The target is an Spx/MgsR family RNA polymerase-binding regulatory protein from Alteromonadaceae.

Target sequence: MTTLYGIKSCDTMKKAMTWLANHNIEYTFFDYKKETISADWLTQMLAEHGLAIVMNKRGTTYRKLDDETKTLLNDEATPVSQVIALLCANSSMIKRPILTHGKRSIVGFKDSDYETFFA

Starting nanobody, numbered sequentially like the target: EVQLVESGGGLVQPGGSLRLSCAASGRTSSIIKMGWFRQAPGQEREFVALILIILGTTDYSDSAKGRFTISRDNAKNTVYLQMNSLKPEDTGVYFCAAANVKPGELRYWGQGTQVTVSS

Predicted starting complex, target first:
């Protein structure tokens, strides 16, 4: 079972959707803006990829966070539950796309990465 | 900072059982996953078992499936590896490892406990 997580209006998302369609891979789309992100799912993504991969620091949402919240997100000692709560409350900071296929997942989109992932 | 201390290793006959413990101390709420790795002389360290601390989800190497069980005691900040039906091939130093959400790598390692399976 394949699920693509993200936001439809992003250029990178369109590239990922086009790649999947061109390769006849069926998928379910999870829209970060329309659906509640599962804390369990996010815990799995953080455990597999780490916060540096899963969290987007380059967007306006991260840049608009107050200094205290940025400190929490950069502190290795911050409890995992607190990191999850912050990302769930600010879901636009979660990288897009994230693709899950069975027990495997991949963050971001590059043609070569998807080719390797589905090989 | 997190410290990991393994215990429970020893000498056992083939077919026997051992239970390893890994006690975590320090900033343990930042740990997202813990696991066990082993290393025989002259070989690379290899994965044995992993547990996601919050979810309790487990994963095992092919050689461990069906014989080993990883579990945790949240109150004691301790992870266990129950090893049954031990074989001489299981001989090695068993290391406890832990990761926080930062870059998704196993950052903390214990000193290891020796497991020897021989008649």
């Amino acid at each position: 079972m394949t699920t693509l997580y993200g936001i439809k209006s992003c250029d990178t998302m369109k590239k990922a959707m086009t790649w999947l369609a061109n390769h006849n891979i069926e998928y379910t789309f999870f829209d970060y803006k329309k659906e509640t992100i599962s804390a369990d799912w996010l815990t799995q993504m953080l455990a597999e990829h780490g916060l540096a991969i899963v969290m987007n620091k380059r967007g306006t949402t991260y840049r608009k966070l107050d200094d205290e919240t940025k400190t929490l997100l950069n502190d290795e000692a911050t409890p995992v539950s607190q990191v999850i709560a912050l990302l769930c409350a600010n879901s636009s900071m979660i990288k897009r796309p994230i693709l899950t296929h069975g027990k495997r997942s991949i963050v971001g989109f590059k043609d070569s990465d998807y080719e390797t992932f589905f090989a | 900072e997190v410290q990991l201390v393994e215990s429970g290793g020893g000498l056992v006959q083939p077919g026997g059982s051992l239970r390893l413990s890994c006690a975590a101390s320090g900033r343990t709420s930042s740990i997202i996953k813990m696991g066990w790795f082993r290393q025989a002389p002259g070989q690379e360290r290899e994965f044995v078992a992993l547990i996601l601390i919050i979810l309790g989800t487990t994963d095992y190497s092919d050689s461990a499936k069906g014989r080993f069980t990883i579990s945790r005691d949240n109150a004691k900040n301790t992870v266990y590896l129950q090893m049954n039906s031990l074989k001489p091939e299981d001989t090695g130093v068993y290391f406890c490892a832990a990761a926080n959400v930062k870059p998704g790598e196993l950052r903390y390692w214990g000193q290891g406990t020796q497991v020897t399976v021989s008649s």

All structures here are predicted, and each verdict on binding is computed from them rather than measured.

Q: What happens when the nanobody's CDR1 changes from S to E at position 30 and I to L at position 32?

A: The model finds binding far less likely and cannot place the variant confidently. S30 had hydrogen-bonded to the backbone of target E76, while I32 sat against target T43, L46, A47 and V80. Charge repulsion near E76 or a poorly fitting leucine could be responsible.

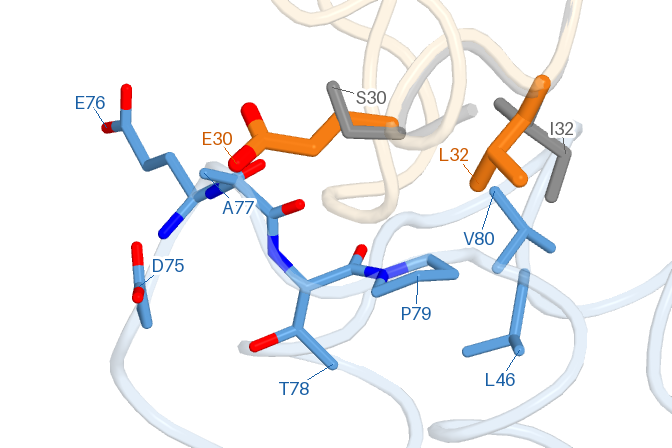
S30E and I32L laid onto the earlier pose near target L46, E76 and V80, with old side chains gray, new ones orange and target residues blue. These views use one predicted model apiece and draw its polar contacts as dashes; the discussion ignores those that don't recur across predictions.

Q: How about V to K at position 101 with R to F at position 107, in CDR3?

A: Predicted binding is again far less likely, with no reliable pose. V101 had nestled against target L46 and V80, and R107 formed a salt bridge with target E76. The pair puts charge at a hydrophobic site and removes it beside an acidic one, so either change could hurt.

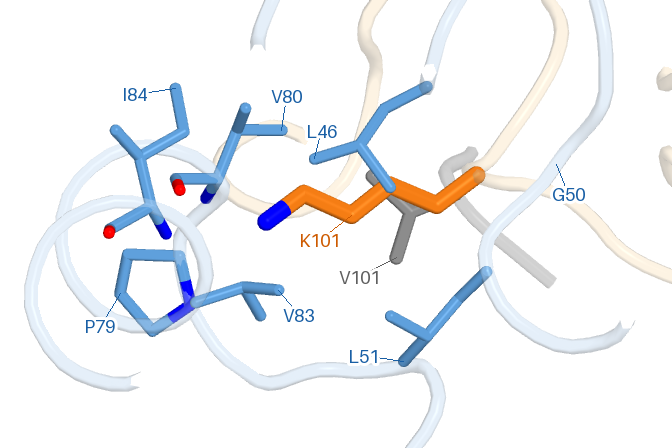
V101K laid onto the earlier pose near target L46, L51, V80 and V83.

Q: What follows from S to N at position 30 and K to R at position 102?

A: This variant is less likely to bind, by the model. N30 keeps the bond to target E76 but leaves A77. R102 reaches beyond E76 to target L51, N74 and the backbone of L73 and D75, while the nanobody's R107 loses its salt bridge, which may outweigh those gains.

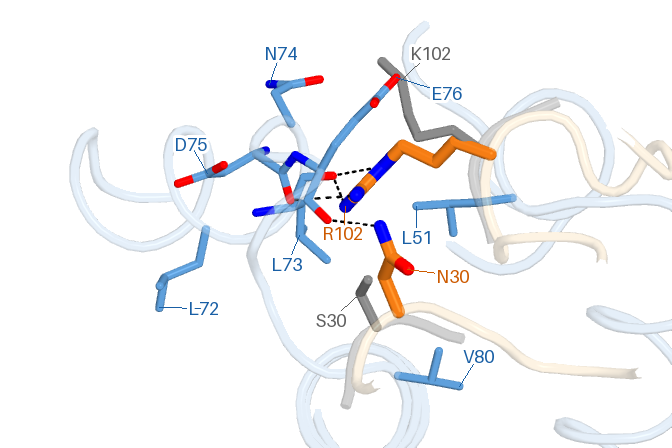
S30N and K102R near target L51, L73, N74, D75 and E76.

Q: Does L to I at position 55, in CDR2, matter?

A: The predicted chance of binding stays about the same. Both similarly sized side chains lie against target D40, T43 and Q44. The starting nanobody remains the best design so far.

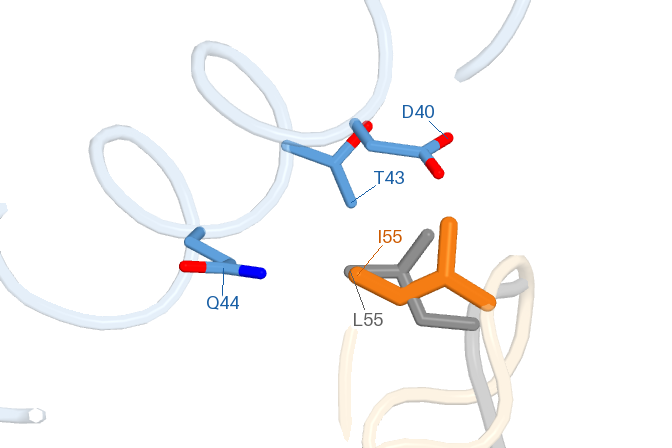
L55I beside target D40, T43 and Q44.

Q: What does S to H at position 30 do alone?

A: It makes binding less likely, by the model. Histidine touches target E76 and A77 without serine's hydrogen bond, and the nanobody's R27 loses contact with A77. The ring may be too bulky here.

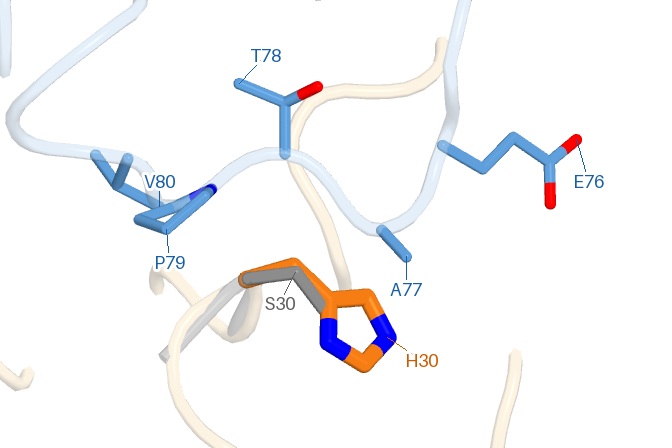
S30H near target E76, A77 and T78.

Q: What about L to Q at position 52, in CDR2, with G to S at position 104, in CDR3?

A: Binding is about as likely as before in the model, so neither change is kept. Q52 retains leucine's contact with target A47 and hydrogen-bonds to Q44. S104 bonds to the backbone of target H49, where glycine only grazed G50. The added bonds bring no evident net benefit.

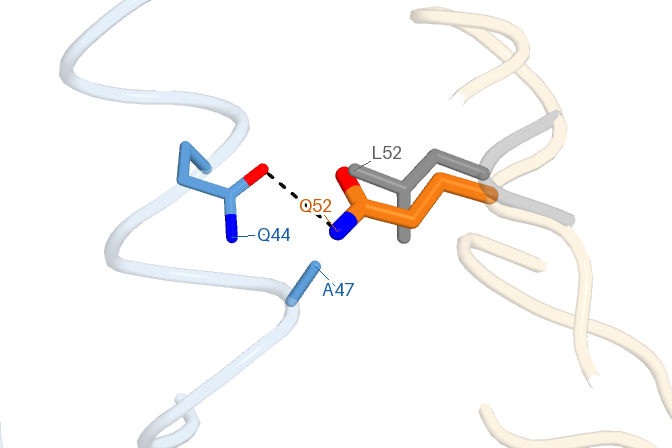
L52Q beside target Q44 and A47.

Q: How does K to F at position 102 fare?

A: The variant is more likely to bind, by the model, and becomes the best design so far. Lysine touched only target E76, whereas phenylalanine also covers L51 and A52, a nonpolar surface that plausibly suits its ring. The nanobody's N100 gains a hydrogen bond to target E76.

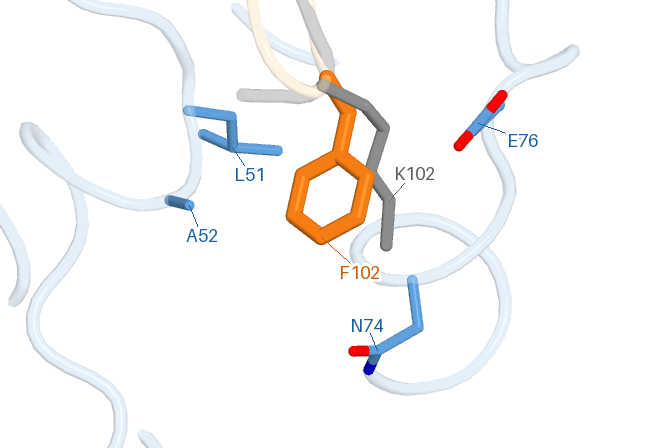
K102F near target L51, A52 and E76.

Q: With F102 in place, what comes of S to G at position 29 and F to M at position 102?

A: The modelled likelihood of binding falls. G29 keeps the backbone bond to target V80 but loses contact with P79. M102 trades target A52 for N74, and N100's bond to target E76 disappears. Either change could loosen the fit.

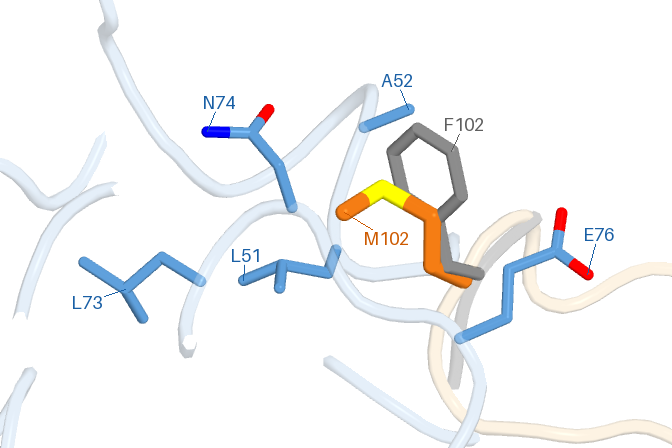
F102M near target L51, A52, N74 and E76.

Q: What is the effect of A to K at position 99, in CDR3?

A: By the model, this variant is less likely to bind. Alanine had no lasting contact, while lysine hydrogen-bonds to the backbone of target A47 and E48. Elsewhere, CDR1 gains hydrogen bonds but loses packing against target A77, and L55 leaves target Q44. These mixed shifts do not clearly explain the decline.

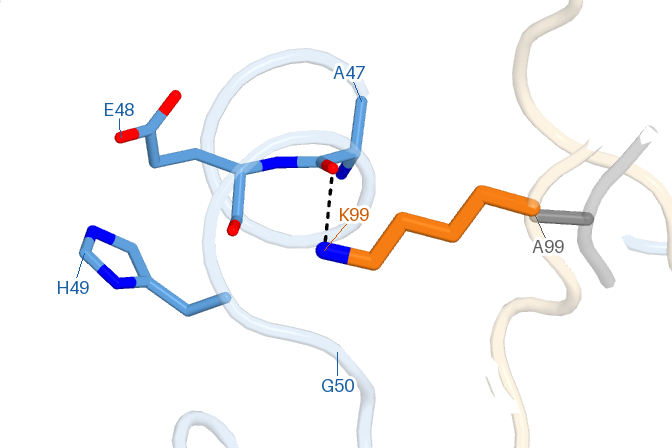
A99K near target A47 and E48.

Q: And S to P at position 29 with S to Y at position 30?

A: Binding becomes far less likely, and the model settles on no trustworthy pose. S29 had a backbone hydrogen bond with target V80, and S30 rested against target A77. Proline lacks a backbone NH and tyrosine needs much more room, so either may disrupt this close approach.

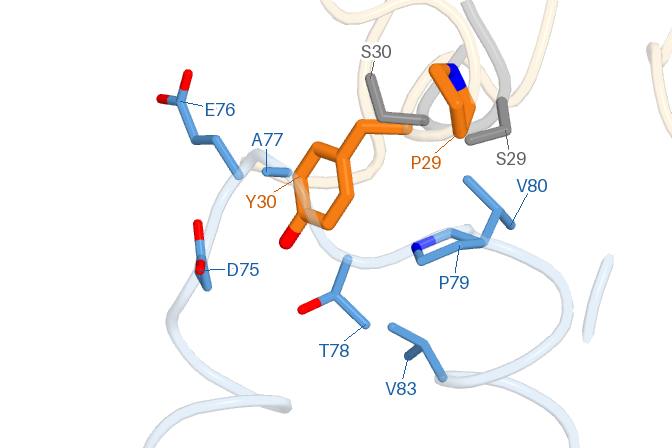
S29P and S30Y near target A77, P79 and V80.

Q: What happens with S to G at position 30 and R to K at position 107?

A: The model rates the variant less likely to bind. G30 only brushes the target loop around A77, and K107 fails to keep the salt bridge to target E76. New polar contacts, including one between the nanobody's R27 and target D75, apparently do not compensate.

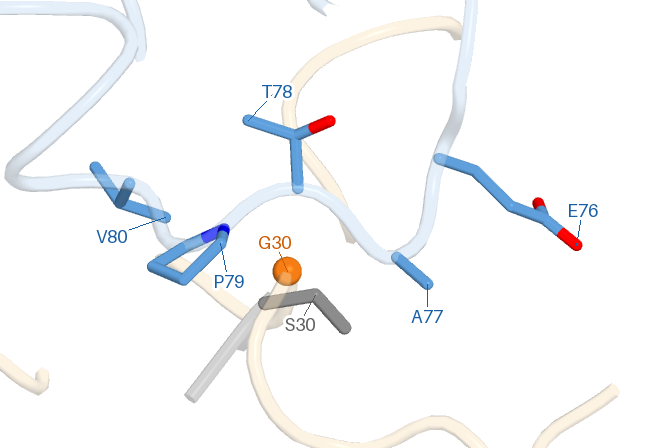
S30G near target E76, A77, T78 and V80.

Q: What does I to V at position 31, in CDR1, do?

A: It leaves the predicted chance of binding essentially unchanged. Both side chains hardly reach target V80, so trimming this one probably matters little. I31 stays.

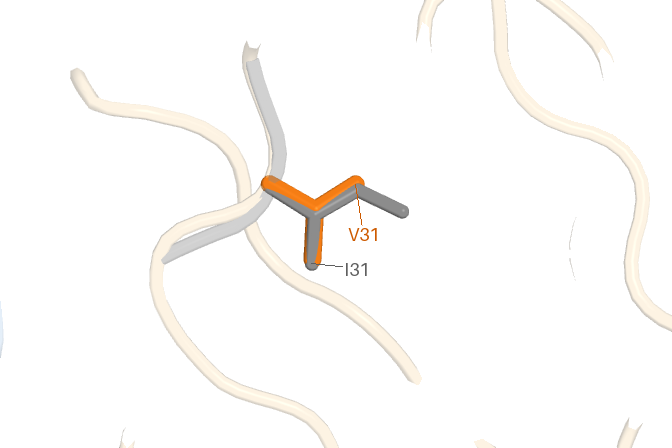
I31V, with no target residue close enough to be drawn.

Q: What if A to K at position 99 comes with P to R at position 103?

A: Together they make binding more likely, by the model, giving a new best design so far. K99 again bonds to the backbone of target A47 and E48. Proline had only skimmed target H49 and G50, but R103 forms a salt bridge with E76. Since K99 alone fared worse, arginine makes the difference here, probably through that charge pairing, though it is never tried without K99.

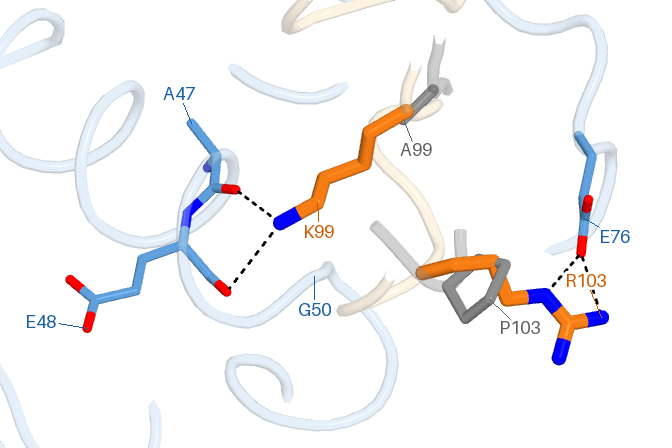
A99K and P103R near target A47, E48 and E76.

Q: With K99, F102 and R103 carried forward, how does I to L at position 32 fare?

A: The variant is far less likely to bind, by the model. Leucine touches the same target L46, A47 and V80, yet the nanobody's S30 and K33 lose their hydrogen bonds to the backbone of target E76 and A47. Its different branching may displace CDR1, which could also help explain the first variant.

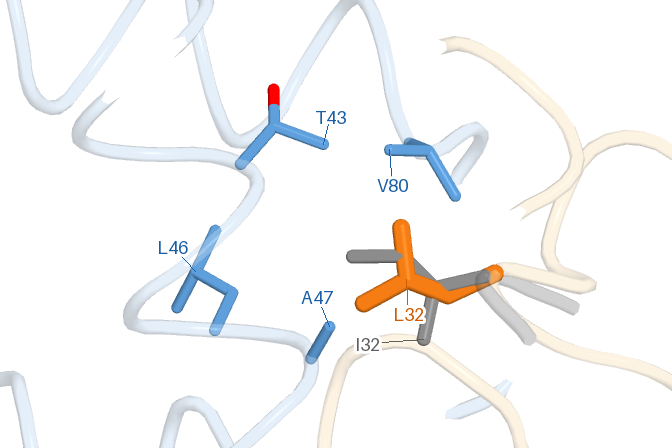
I32L near target L46, A47 and V80.

Q: What about K to L at position 99?

A: Predicted binding becomes less likely. Leucine touches target A47 but cannot make lysine's backbone bonds, and N100 loses its bond to target E76. Lysine seems useful in this setting, despite its earlier result without R103.

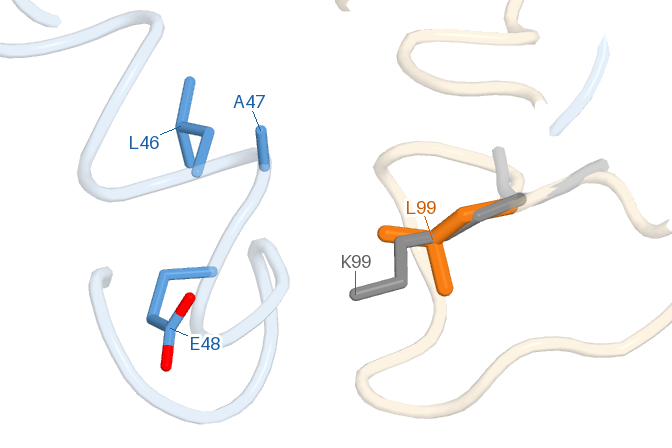
K99L near target L46, A47 and E48.

Q: What comes of L to N at position 52?

A: The model finds this variant more likely to bind, making it the best design so far. Leucine pressed against target A47, while asparagine only grazes T43, Q44 and A47. The nanobody's I54 now meets target T43 and G104 forms a backbone bond with target H49, although K33's bond to A47 is lost. The shorter reach may let neighbouring residues settle better.

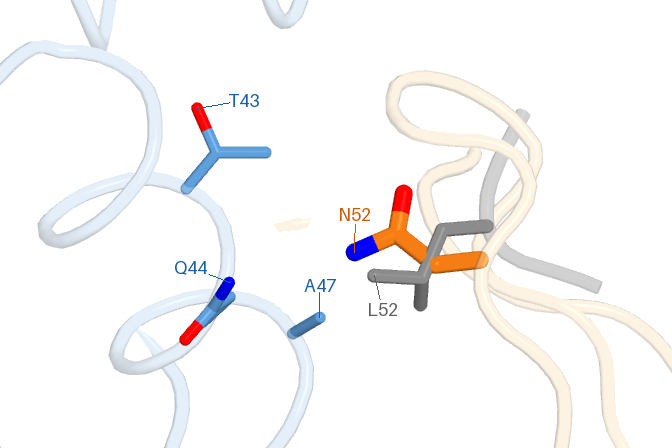
L52N near target T43, Q44 and A47.

Q: How does V to R at position 101 fare?

A: Binding is far less likely, by the model. Arginine keeps the backbone bond with target L51 but gives up L46 and V80, bonding instead to the backbone of D75 and T78. The nanobody's S29 and S30 lose their bonds to target V80 and E76. As with lysine earlier, a long charged side chain seems ill suited to this hydrophobic site.

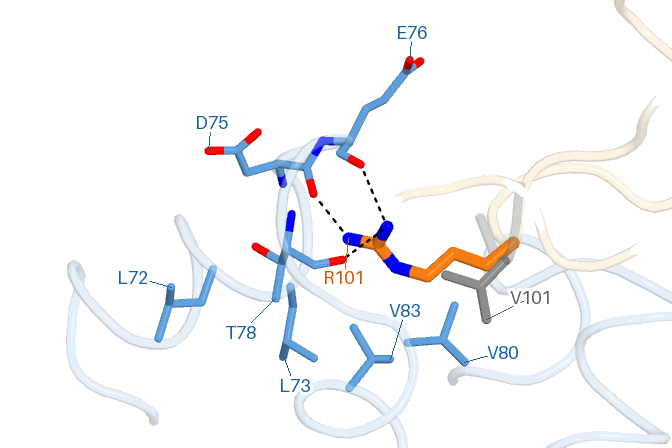
V101R near target D75, T78, V80 and V83.

The overall best design carries L to N at position 52, A to K at 99, K to F at 102 and P to R at 103. By the model, it is far more likely to bind than the starting nanobody, and its interface is confidently predicted.

Final sequence: EVQLVESGGGLVQPGGSLRLSCAASGRTSSIIKMGWFRQAPGQEREFVALINIILGTTDYSDSAKGRFTISRDNAKNTVYLQMNSLKPEDTGVYFCAAKNVFRGELRYWGQGTQVTVSS

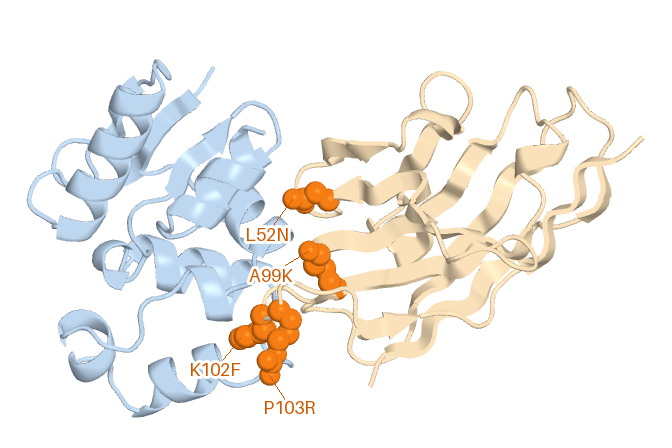
The whole final complex, with the target pale blue, the nanobody pale orange and side chains that differ from the start as orange spheres.

Against this target, the predictions favor compact, β-branched hydrophobic residues at nanobody positions 32 and 101, with isoleucine and valine meeting target L46 and V80. They favor phenylalanine at 102 against target L51, and arginines at 103 and 107 pairing with target E76. Lysine at 99, bonded to the backbone of target A47 and E48, is favored when R103 accompanies it. Serines at 29 and 30 suit the target stretch from E76 to V80, asparagine suits 52, and either leucine or isoleucine serves at 55.

The predictions disfavor leucine at 32, long positive side chains at 101, bulk at 30 and changes that break the salt bridge from 107, although some of this evidence comes from paired changes. Extra hydrogen bonds alone do not reliably make predicted binding more likely.